# Side-chain replacements in a minibinder against a bacterial DM2 domain-containing protein

The target was a bacterial DM2 domain-containing protein.

Target sequence: MAKATAKETPTKKAEAPAPKKAAKPAPKKAAQKTSGKTPDGKANSGIMAPLNVSADLAKIVGKEPLPRTQIIKKIWDYIKANDLQDKENRRMINADKDLKVVFDGKDQVSMFELAKVVNNHVKK

Starting binder: GISPREMRRILREFRRFMRRYRHKIPGLGDSMDDREQKLIMFILYNMENGIDLSQETKEALYDYITQ

All structures and binding effects described here were computed, and none was measured.

## 1. L44E and E59V

L44E with E59V yielded a binder predicted to grip the target about as firmly as the starting design. In the binder's second helix, L44 had rested against target R68, T69 and I72; glutamate traded T69 for A115 and formed a salt bridge with R68. In the third helix, valine still touched target R91 but lost the salt bridge E59 had made. The pose shifted, and gains may have offset losses.

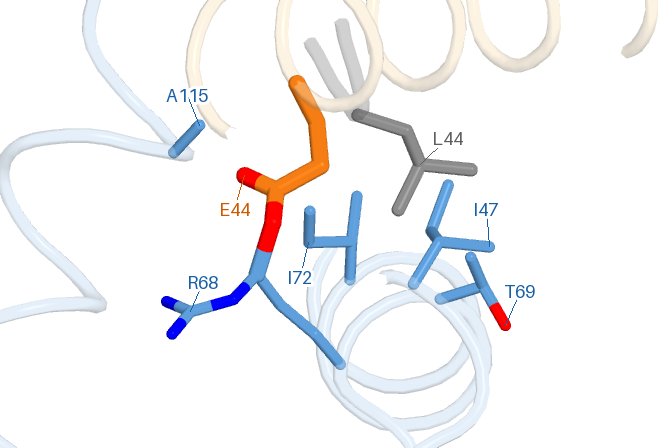
L44E beside target R68, T69, I72 and A115, with the old side chain gray, the new one orange and target residues blue. Throughout, dashed lines are the polar contacts of just the one model drawn; some don't hold up in repeat predictions, and the text doesn't count them.

## 2. F42Y

Predicted affinity after F42Y was essentially unchanged. Both rings lay against target F112 from the second helix, so the added hydroxyl apparently mattered little.

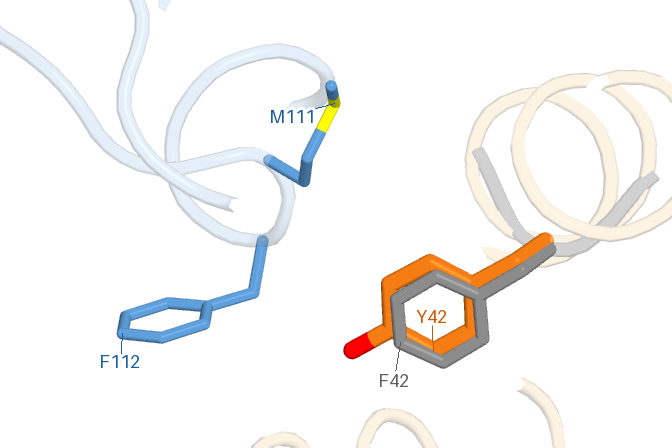
F42Y with target M111 and F112.

## 3. E48L

The acid-to-hydrophobe replacement E48L weakened predicted binding. E48, in the second helix, had touched target I47 and paired with target R68. Leucine cannot make that salt bridge, a plausible cause, although the mutant could not be placed reliably on the target.

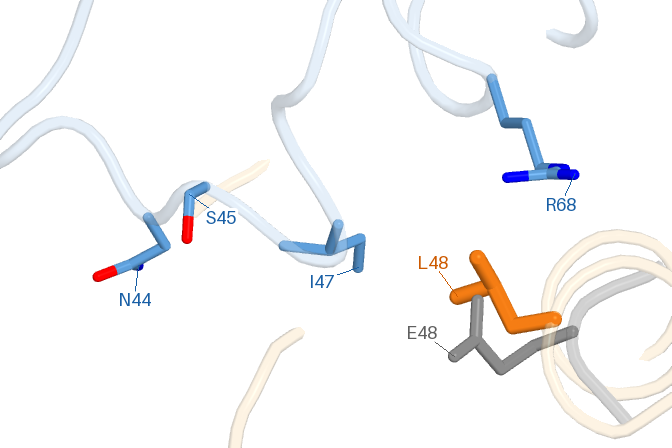
E48L with target I47 and R68.

## 4. P26V and L44Q

The modelled grip of the P26V, L44Q mutant neither tightened nor loosened appreciably. Binder loop residue 26 only grazed target K73 in either form. Q44 contacted target R68, I72 and A115 in a shifted pose, as glutamate had, suggesting that this position tolerated flexible polar side chains.

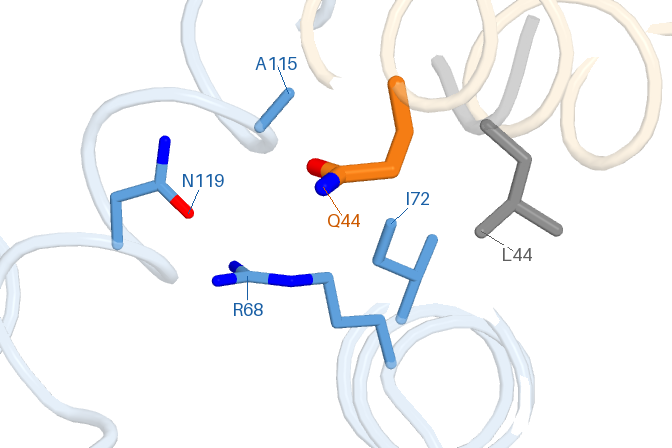
L44Q with target R68, I72 and A115, the old binder laid onto the new pose.

## 5. I40W

Grafting I40W onto the starting design loosened its predicted grip. I40, in the second helix, had sat against target I72 and W76. Tryptophan kept both and also reached M111, L114 and A115. Wider contact did not help, perhaps because the rigid indole fitted this hydrophobic patch poorly.

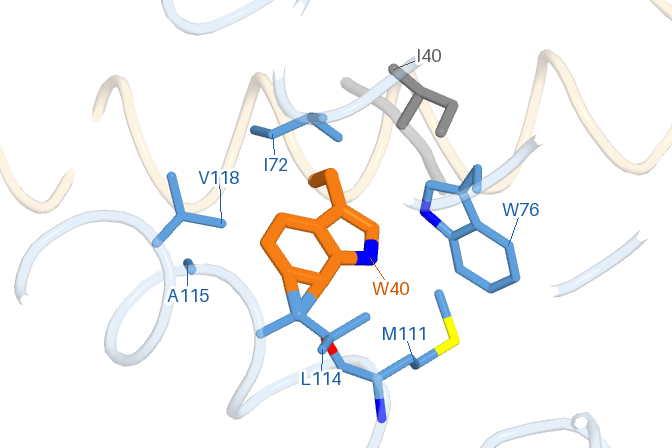
I40W among target I72, W76, M111, L114 and A115.

## 6. L44Y

L44Y gave a binder expected to hold the target far less firmly than the starting design. No dependable pose emerged. Since leucine, glutamate and glutamine had all been accommodated near target R68 and I72, the ring may have been too bulky or rigid.

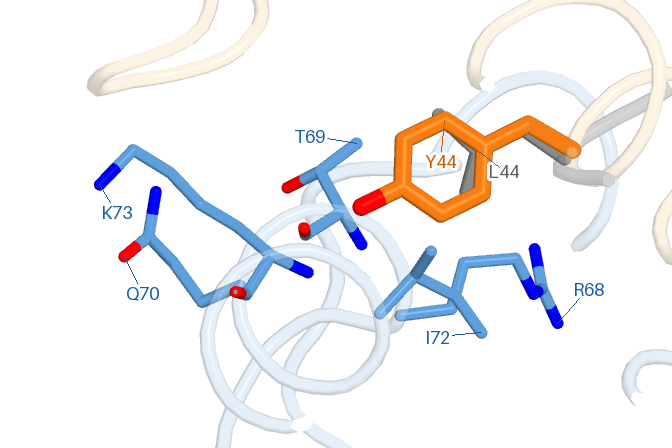
L44Y near target R68, T69 and I72, the mutant laid onto the earlier design's pose.

## 7. R5K and E36I

Computed affinity after R5K and E36I was greatly improved, and this mutant became the best design so far. Position 5, in the first helix, had no stable target contact in either form. E36, in the second helix, had hydrogen-bonded to target W76 and paired with target K80; isoleucine instead packed against W76 and M111.

The pose shifted, and binder D33 took over the hydrogen bond and salt bridge, while binder M32 and I40 left W76 and F42 left F112. The new arrangement plausibly added hydrophobic burial while preserving the polar links, but neither replacement was tested alone.

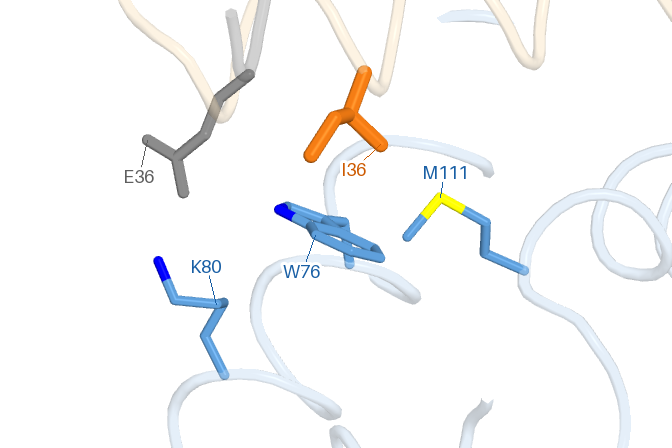
E36I with target W76, K80 and M111.

## 8. M41F

The aromatic replacement M41F weakened modelled binding relative to the new best design. From the second helix, methionine had reached target I47, R68, T69 and I72. Phenylalanine kept only I47 and T69, and binder I25 lost its contact with T69. A flexible chain probably followed this surface better than a ring.

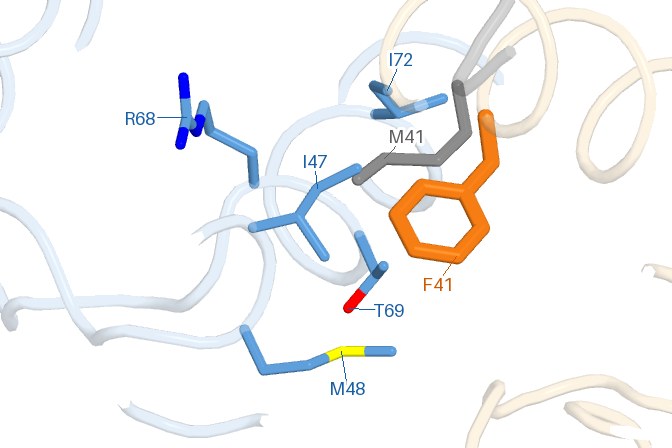
M41F with target I47, R68, T69 and I72.

## 9. D63A

The predicted grip of the D63A mutant loosened. D63, in the third helix, had formed a salt bridge with target R91, whereas alanine made no lasting contact. Losing the charge pair was the likely cost.

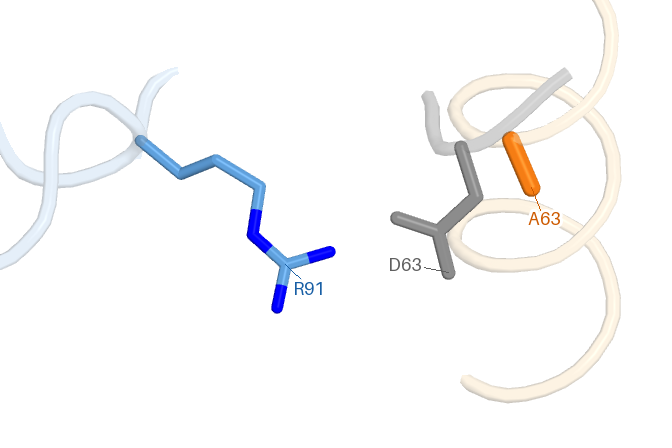
D63A with target R91.

## 10. I25V and M32I

Adding I25V and M32I to the best design so far left its computed grip about the same. The shorter valine in the binder's loop still reached target T69. Position 32, in the second helix, had no persistent target contact before or after, so little changed at the interface.

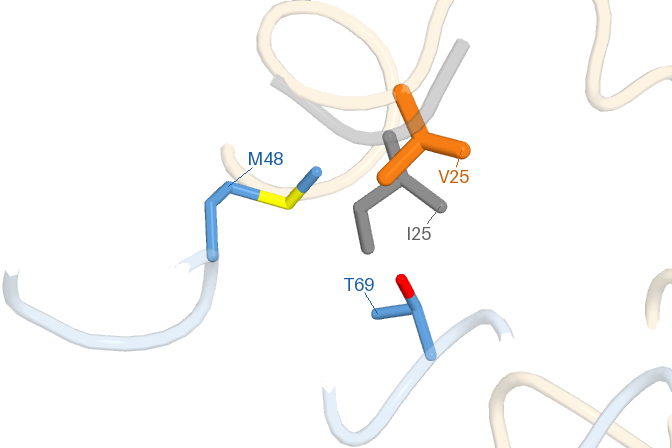
I25V with target M48 and T69.

## 11. I36E and Q55E

I36E with Q55E produced a binder predicted to grip far less firmly than the best design so far. The restored glutamate hydrogen-bonded to target W76 but gave up M111. The pose shifted, and binder D33 lost its links to W76 and K80. In the third helix, Q55 had only brushed target F112, and E55 made no stable contact. The result supported a role for I36, although Q55E could have contributed.

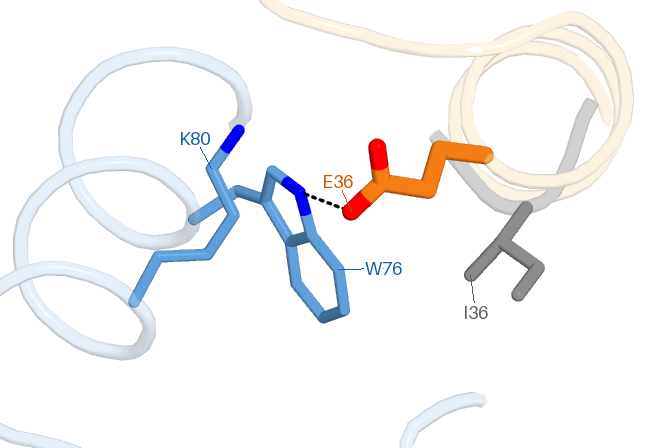
I36E with target W76 and K80, the old binder laid onto the new pose.

## 12. M18R

Expected affinity after M18R was about the same. Neither side chain at this first-helix position engaged the target consistently, which probably explained the tolerance for a new charge.

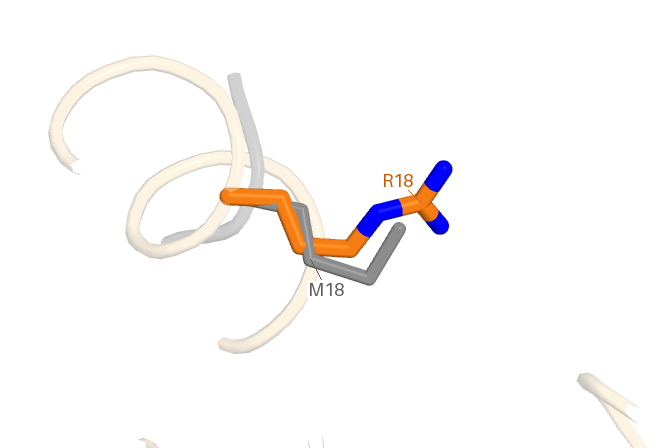
M18R, with no target residue close enough to draw.

## 13. K38W

The charged-to-aromatic replacement K38W greatly strengthened predicted binding, making this mutant the best design so far, with R5K and E36I retained. Neither lysine nor tryptophan at this second-helix position held a contact with the target. Elsewhere, binder Y21, D33 and I40 gained packing against target M48, K80 and W76, respectively, while binder Q37, I40 and M41 lost it against I72, A115 and R68. These exchanges did not clearly explain the gain; tryptophan may have acted through the binder's own packing.

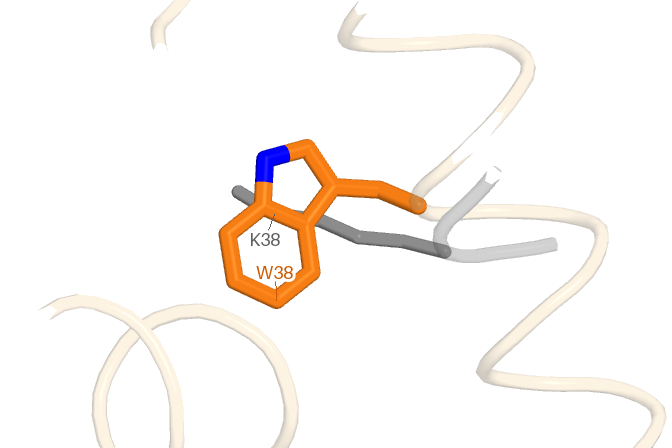
K38W, with no target residue close enough to draw.

## 14. M47F

The modelled grip of the M47F mutant loosened sharply against the new best design. Both side chains touched target A115 and K116 from the second helix. However, neighbouring E48 lost its salt bridge with target K124, and binder Q37 left target K73. The ring may have disturbed how the helix sat.

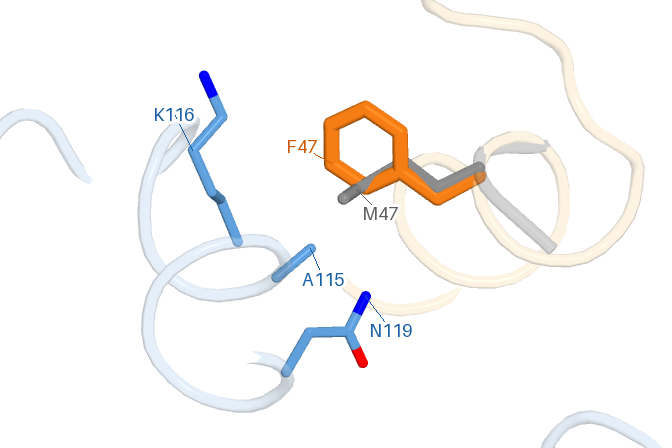
M47F with target A115, K116 and N119.

## 15. Y45A

Introducing Y45A left the predicted grip roughly unchanged. Tyrosine, in the second helix, had packed against target I47, which alanine scarcely reached. That contact appeared dispensable, perhaps because other binder residues also covered I47.

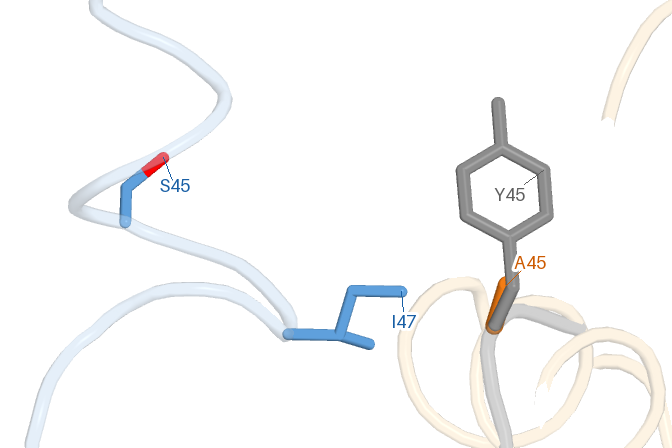
Y45A with target S45 and I47.

## 16. Y21D and Q55N

Y21D with Q55N yielded a binder predicted to hold far less firmly than the best design so far. Y21, in the first helix, had hydrogen-bonded to target D40 and packed against target I47 and M48. Aspartate kept none of this and might have been repelled by D40. N55 lost the faint contact with target F112, the pose shifted, and binder F17 and L44 left I47. Losing tyrosine seemed the likelier cause, but the replacements were not separated.

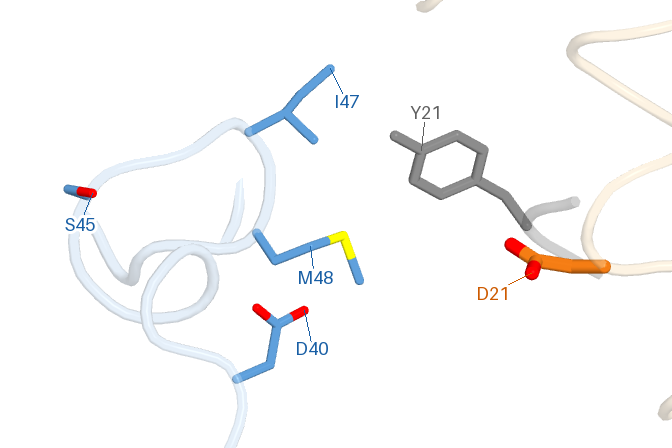
Y21D with target D40, I47 and M48.

## What the predictions favored

The best design overall came from mutant 13 and carried R5K, E36I and K38W. It was predicted to bind far better than the starting design, with a confidently modelled interface.

Final binder: GISPKEMRRILREFRRFMRRYRHKIPGLGDSMDDRIQWLIMFILYNMENGIDLSQETKEALYDYITQ

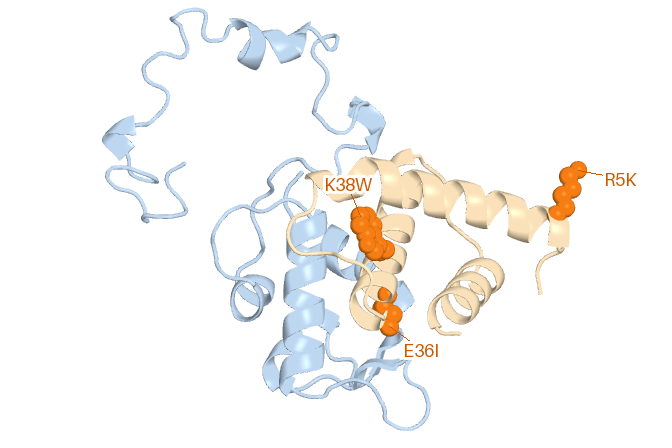
The final complex, with the target pale blue, the binder pale orange and side chains that differ from the start as orange spheres.

The predictions favored a second helix presenting aliphatic side chains: I36 against target W76 and M111, I40 against I72, W76 and L114, M41 against T69 and I72, L44 against I47, R68 and I72, and M47 against A115 and K116. Binder I43 and Y62 covered target F112, while Y21 supplied a ring for target I47 and M48 and a hydroxyl for D40. Tryptophan was favored at binder position 38, despite making no stable target contact.

Around this core, the models favored acids facing the target's basic residues: D33 at K80, E48 at R68 and K124, and E59 or D63 at R91, with replacement evidence strongest for E48 and D63. They disfavored removing those two charges and placing the tested aromatic rings at binder positions 40, 41, 44 and 47. Acids at positions 21 and 36 also looked best avoided, although both were reached through mutants that changed Q55 as well.